Q: What are the target and the starting design?

A: The target is an NTF2-related export protein from Coccoidea, possibly just one domain of it, and the binder is a nanobody.

Target: MFSNRKDQVAANKLESSHELSLAEEFVQVYFDKLDKQQYPTVSRLYLPDALLVWNGIATSGADKIQQFLSQLPPSSHTIMSIDSQRMQENASGNKSFLIQIGGVVRYKDYSSKQFFQTFFTTMTEGKYKITVDHYRCLGGTP

Starting nanobody: QVQLVESGGGLVQAGGSLRLSCAASGSSLRYKTVGWYRQAPGKQRELVAAITDDGSTDYADSVKGRFTLSRDNAKNTVYLQMNSLKPEDTAVYYCNVSFVEDYWGQGTQVTVSS

Folding the sequences together gives this model.
Amino acid sequence: MFSNRKDQVAANKLESSHELSLAEEFVQVYFDKLDKQQYPTVSRLYLPDALLVWNGIATSGADKIQQFLSQLPPSSHTIMSIDSQRMQENASGNKSFLIQIGGVVRYKDYSSKQFFQTFFTTMTEGKYKITVDHYRCLGGTP
Amino acid sequence: QVQLVESGGGLVQAGGSLRLSCAASGSSLRYKTVGWYRQAPGKQRELVAAITDDGSTDYADSVKGRFTLSRDNAKNTVYLQMNSLKPEDTAVYYCNVSFVEDYWGQGTQVTVSS
Repeated sequence: MFSNRKDQVAANKLESSHELSLAEEFVQVYFDKLDKQQYPTVSRLYLPDALLVWNGIATSGADKIQQFLSQLPPSSHTIMSIDSQRMQENASGNKSFLIQIGGVVRYKDYSSKQFFQTFFTTMTEGKYKITVDHYRCLGGTP
Repeated sequence: QVQLVESGGGLVQAGGSLRLSCAASGSSLRYKTVGWYRQAPGKQRELVAAITDDGSTDYADSVKGRFTLSRDNAKNTVYLQMNSLKPEDTAVYYCNVSFVEDYWGQGTQVTVSS
């Protein structure tokens, strides 16, 4: 009898549907802006004190993150997977989320590479913002 | 390319009713803070009614009991039912969605005559 398993799958799908729906929309906005080289707009998706770790290079603060991203070659990301889950609320009581992304990136004049990205996000003052961003582009940096 | 289109405004006699609609494209209104604001001539824009991302609703004191906010996720639309309208409700009404940024519609005029 598999009815308990089907009920479990349906329940899990409903819960992840909420977090996944927000994550999919956010990820679409993020890479649309990034791959169109709209770096000031990308910067506004980070909290002012956010942390980016890009292939092991740490950059702290939205302004510094903007400067770092603007120095990379133009990119085109193809998203192949998105997973998301809700995390425990932070000390301020704000909802927090984890987003895990897998796919392929092509930097101008380089061959395509696999990438993985993890966002930690929070909903603060009605806005969905990045607190921590970990990015890995396999096969070396451009 | 989030677009919000308000409709349903117009001229109505005091004591009458109107229903405003805010239809969204390029963004789902589900699970987001969606609100109606209004701005009367010479005044600051003020919150009229909102539904937060957790489903809680809030109404300005001046409209409690007269206005009802509802959300139709299947049509990606939010409605503001305005009953017992008064001349002081005259304003441009704006729809707002808050998620990555604040997104605003163009506004719809509501005019309540005595």

Numbering runs sequentially along each chain, with no antibody scheme. Every structure and binding outcome here is a computational estimate, and none has been measured.

Q: How does the nanobody sit?

A: CDR1 lies along a target helix: Y31 packs against H18 and L22, S27 hydrogen-bonds to E25, and K32 forms a salt bridge with E25. In CDR2, D53 pairs with the target's K95. In CDR3, F99 and V100 cover a largely hydrophobic patch, S98 bonds to the target backbone at G126, and D102 pairs with the target's K127.

Q: The first trial is F99→W. The phenylalanine rests against target L22, E25, M123 and Y128, and shares a backbone hydrogen bond with Y128. What happens?

A: Predicted affinity falls. Tryptophan keeps the backbone bond and most of the packing, but loses M123, while the binder's S98 loses its bond to G126. The larger ring probably fits less well. The starting design remains the current lead.

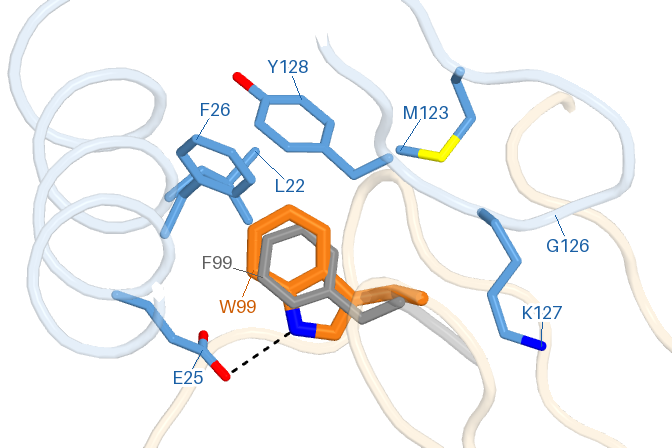
F99→W near target L22, M123 and Y128, with the old side chain gray, the new one orange and target residues blue. In every panel, a dashed line is a polar contact in that particular model; the text counts only contacts that most of the models share.

Q: What about K32→R with V100→A? The lysine pairs with target E25, and the valine touches target F26 and V29.

A: Predicted affinity falls sharply, and no reliable binding arrangement emerges. Alanine offers less hydrophobic surface and arginine presents its charge differently, so either could be responsible.

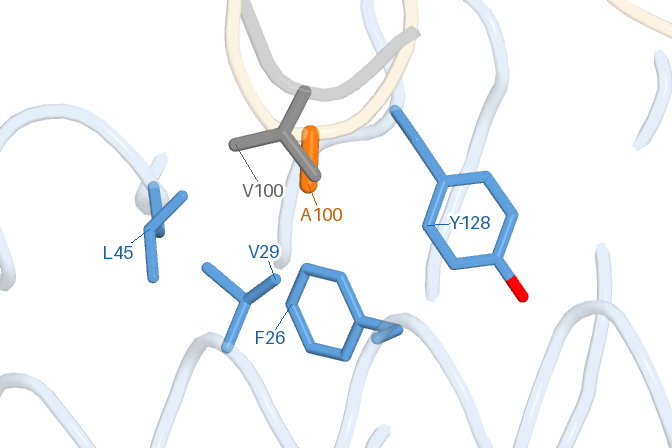
V100→A beside target F26, V29 and L45.

Q: Next is S28→A, at a CDR1 serine with no consistent target contact.

A: Predicted affinity is essentially unchanged. The alanine only grazes target E25, and the serine's hydroxyl seems to contribute little. The change is not kept.

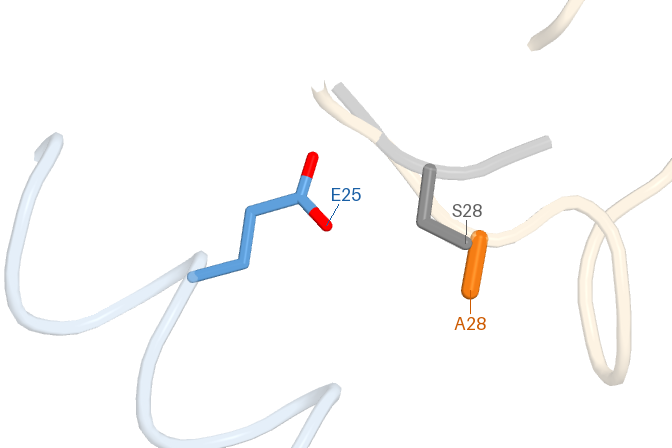
S28→A beside target E25.

Q: And R30→A? That CDR1 arginine also lacks a lasting contact.

A: This is expected to enhance affinity, and it becomes the current lead. The alanine makes no regular contact either, but the binder's V100 now reaches target L45. Removing a long, charged side chain may let the loops settle differently, though the contacts don't establish that.

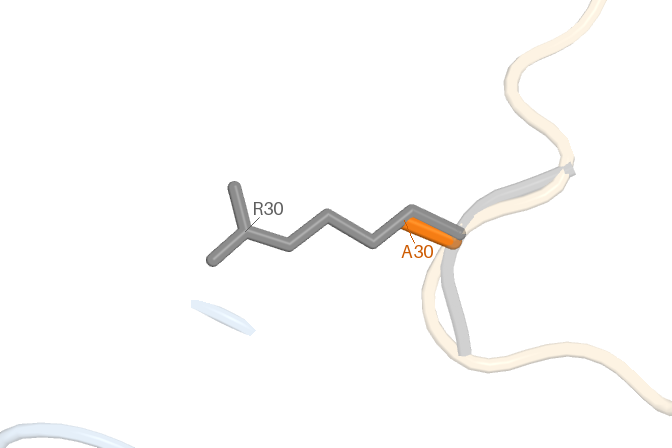
R30→A, with no target residue close enough to draw.

Q: D53→Y replaces the aspartate paired with target K95. How does it fare?

A: Predicted affinity falls. Tyrosine packs against target K95 and M123, and binder E101 gains a salt bridge to target K33. However, the bridge to K95 is gone, binder F99 loses touch with F26, and V100 with L45. The new contacts apparently don't repay those losses.

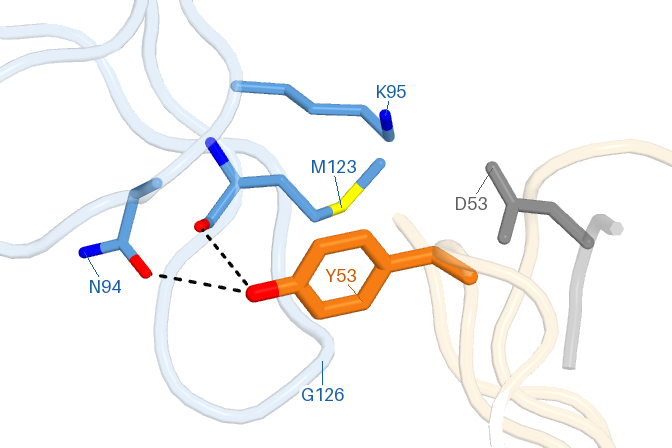
D53→Y near target K95 and M123.

Q: What does Y31→I do? In the current lead, the tyrosine lies against target H18 and S21.

A: It is expected to reduce affinity. Isoleucine touches target H18 and L22, and binder A30 meets H18, but V100 loses target L45. The branched side chain may seat the binder a little differently on the helix.

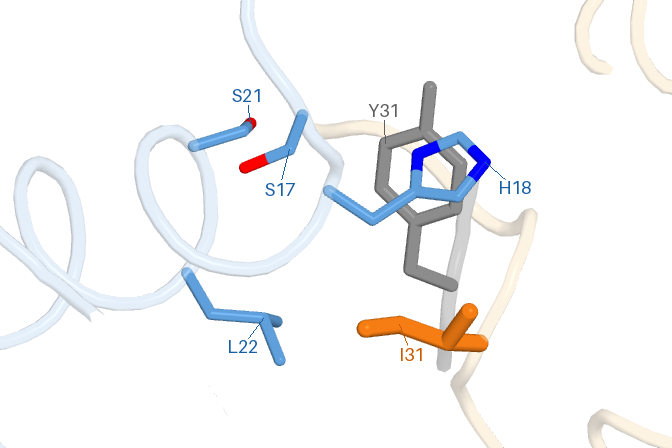
Y31→I beside target H18, S21 and L22.

Q: Now Y31→A, at the same tyrosine, comes with S98→V, at the serine that touches target G126 and bonds to its backbone.

A: Predicted affinity rises, and both changes enter the current lead. A31 still touches target H18, V98 packs against target G126 and K127, and binder D53 gains contact with M123. Valine's packing may outweigh the lost hydrogen bond, or alanine may sit more easily against the helix; the trial can't separate them.

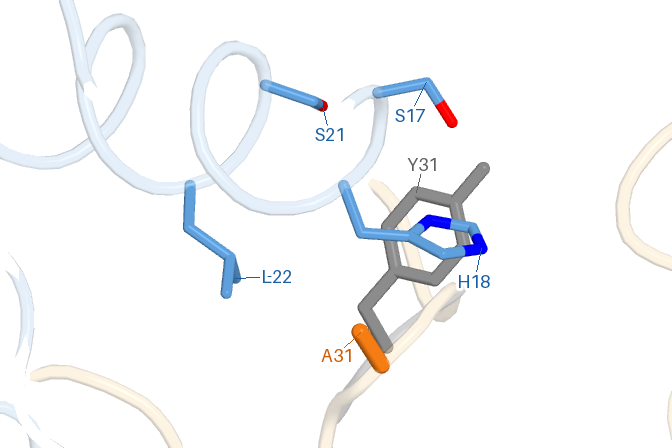
Y31→A beside target H18, S21 and L22.

Q: How about S27→D with F99→L? The serine bonds to target E25, while the ring now contacts target L22, E25, F26 and Y128.

A: There is a large fall in predicted affinity, and the nanobody docks differently. D27 has no stable partner, and L99 retains only E25 and F26, without the backbone bond to Y128. Both an acid near E25 and the missing ring are plausible causes.

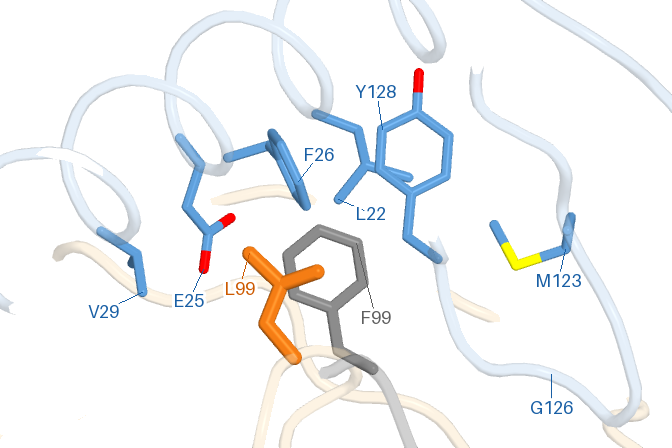
F99→L among target L22, E25, F26 and Y128.

Q: The next trial combines S28→T, V34→A and T57→I. S28 now bonds to target E25 through its backbone, and the other two have no regular target contact.

A: Together they are expected to enhance affinity, so all three join the current lead. T28 keeps the backbone bond, while A34 and I57 still lack consistent contacts. The interface doesn't explain the gain; an effect on loop shape is possible, but no single change can be credited.

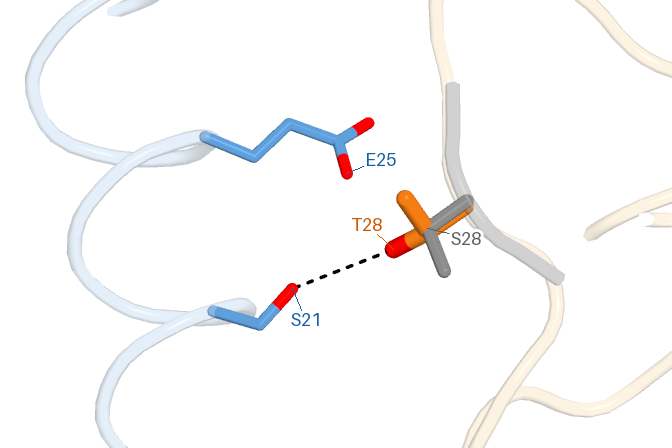
S28→T near target S21 and E25.

Q: What follows from G26→R with F99→Q? The glycine just brushes target E25, and the phenylalanine still covers its patch.

A: Predicted affinity falls steeply, and the binder shifts. R26 finds no steady partner. Q99 bonds to target S21 and keeps L22 and the Y128 backbone bond, but loses the other packing. Binder V100 and E101 pick up contacts on the helix, yet S27 and K32 both release E25. A polar amide probably suits this hydrophobic patch poorly, although the arginine may contribute.

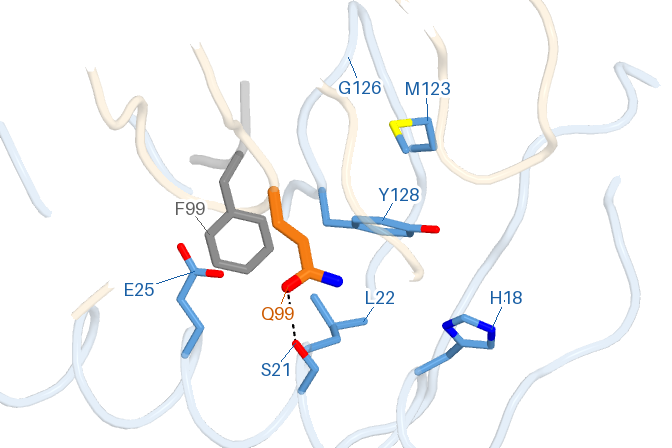
F99→Q near target S21, L22, E25 and Y128.

Q: And A30→G with T33→Y? The alanine is only in glancing contact with target H18 and L22, as the threonine is with target G126.

A: The pair is expected to reduce affinity greatly. G30 keeps the same faint contacts and Y33 has no consistent one, which explains little. Glycine might loosen CDR1, or tyrosine might crowd neighbouring loops.

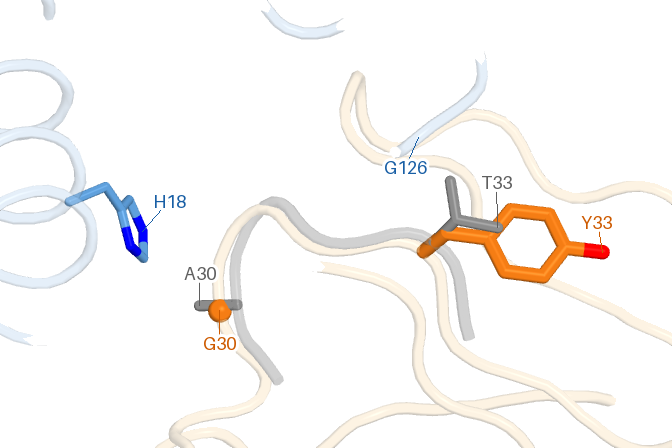
A30→G and T33→Y, with target H18 and G126.

Q: Consider G26→Q, S27→K and K32→R. All three original residues meet target E25: the glycine faintly, the serine by a hydrogen bond, and the lysine by a salt bridge. The lysine also packs against L22.

A: Predicted affinity drops a long way, with no trustworthy placement of the nanobody. Adding positive charge near E25 doesn't appear sufficient, perhaps because geometry matters too. Both trials containing K32→R end this way, but neither isolates it.

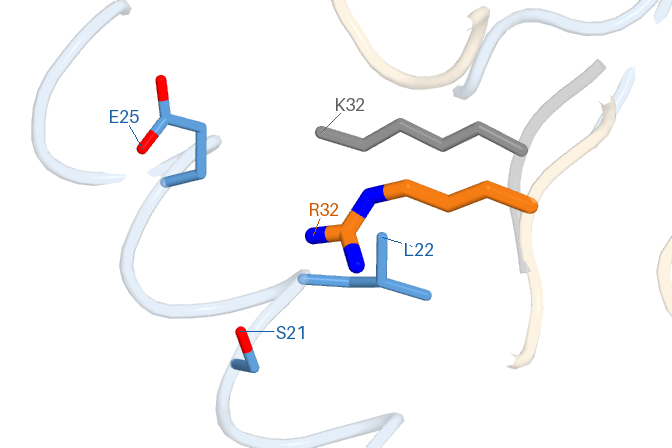
K32→R beside target S21, L22 and E25.

Q: What about V98→N alone, where the valine lies against target G126 and K127?

A: Predicted affinity falls sharply. Asparagine keeps that packing and adds hydrogen bonds to target K127 and the backbone of E125. However, binder V100 loses a backbone bond that it makes to target K129 in the current lead. The amide may pull CDR3 out of alignment, and its new bonds may not repay the cost of shedding water.

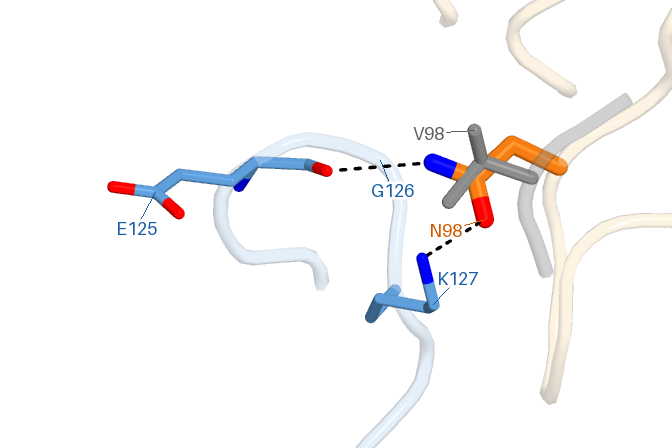
V98→N beside target E125, G126 and K127.

Q: S27→D returns by itself, replacing the serine that bonds to target E25.

A: A large reduction in affinity is expected. The aspartate presses against E25, so a hydrogen bond gives way to two neighbouring negative charges, which likely repel. This change could account for the earlier fall alongside F99→L, leaving leucine's own effect unknown.

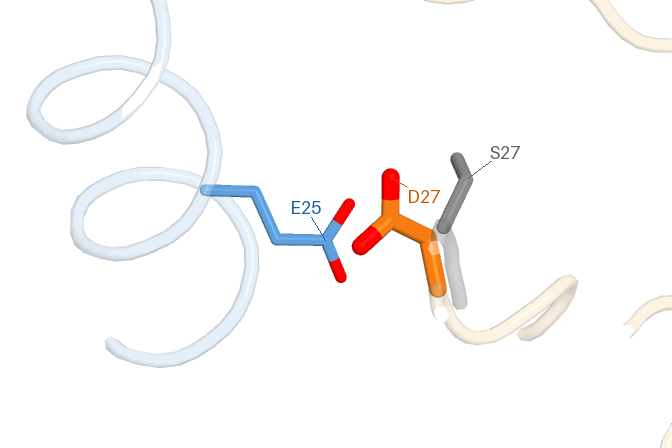
S27→D beside target E25.

Q: How do G26→D and D54→K fare? The glycine skims target E25, and the aspartate skims target K95.

A: Predicted affinity falls. D26 puts a negative charge near E25, while K54 only brushes target S92, G93 and N94. Binder T28 gains contacts with S21, L22 and E25, but S27 loses its bond to E25 and D53 its bridge to K95. Each change brings like charges into the same neighbourhood, so either may be costly.

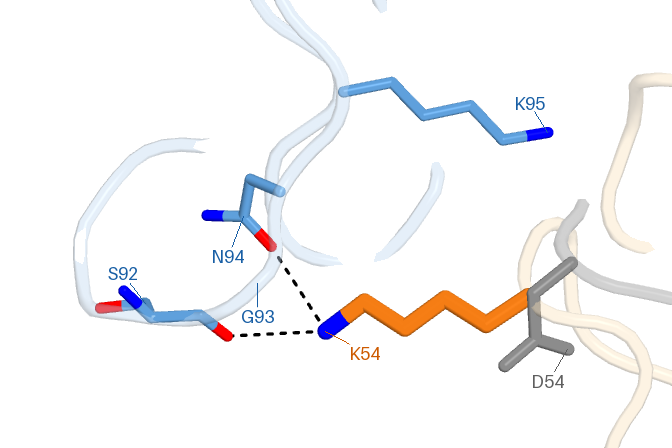
D54→K near target S92, G93, N94 and K95.

Q: And D54→H with D102→E? D54 lightly touches target K95, and D102 forms a salt bridge with target K127.

A: These are expected to reduce affinity. H54 packs against K95, but binder D53 loses its bridge there, and the longer E102 hardly reaches a contact with K127. Losing two salt bridges is the likely cause, though each change's share is unclear.

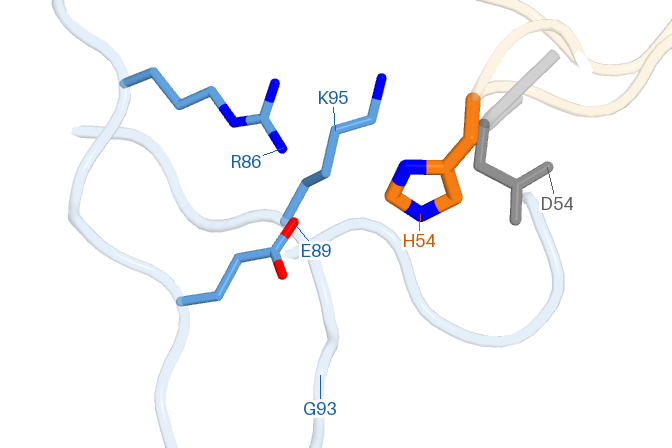
D54→H near target R86, E89, G93 and K95.

Q: Which design comes out best overall?

A: The one carrying S28→T, R30→A, Y31→A, V34→A, T57→I and S98→V. Its predicted affinity is far above the starting design's, and its interface is modelled with confidence.

Final nanobody: QVQLVESGGGLVQAGGSLRLSCAASGSTLAAKTAGWYRQAPGKQRELVAAITDDGSIDYADSVKGRFTLSRDNAKNTVYLQMNSLKPEDTAVYYCNVVFVEDYWGQGTQVTVSS

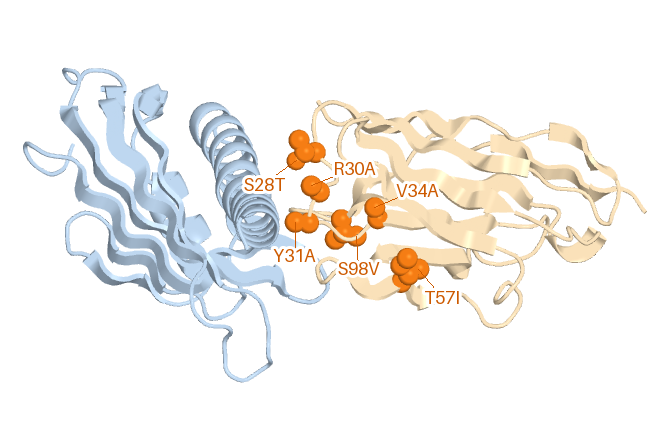
The final complex, with the target pale blue, the binder pale orange and side chains that differ from the start as orange spheres.

Q: What does this target want from a binder?

A: The predictions favor a hydrophobic CDR3 core: phenylalanine at 99 against target L22, E25, F26 and Y128, valine at 100 against F26 and L45, and valine at 98 against G126 and K127. Backbone bonds from positions 99 and 100 to target Y128 and K129 hold that loop in place.

Around the core, they favor serine at 27, the backbone of 28 and lysine at 32 engaging target E25, with aspartates at 53 and 102 pairing with target K95 and K127. Alanine suits position 30, and also serves at 31 alongside V98.

They disfavor an acid at 27, tryptophan at 99, asparagine at 98, isoleucine at 31 and tyrosine at 53. Replacing G26, K32 or D54 also calls for caution, though that evidence comes only from combined changes. New contacts tend not to raise predicted affinity when they displace the existing backbone bonds or salt bridges.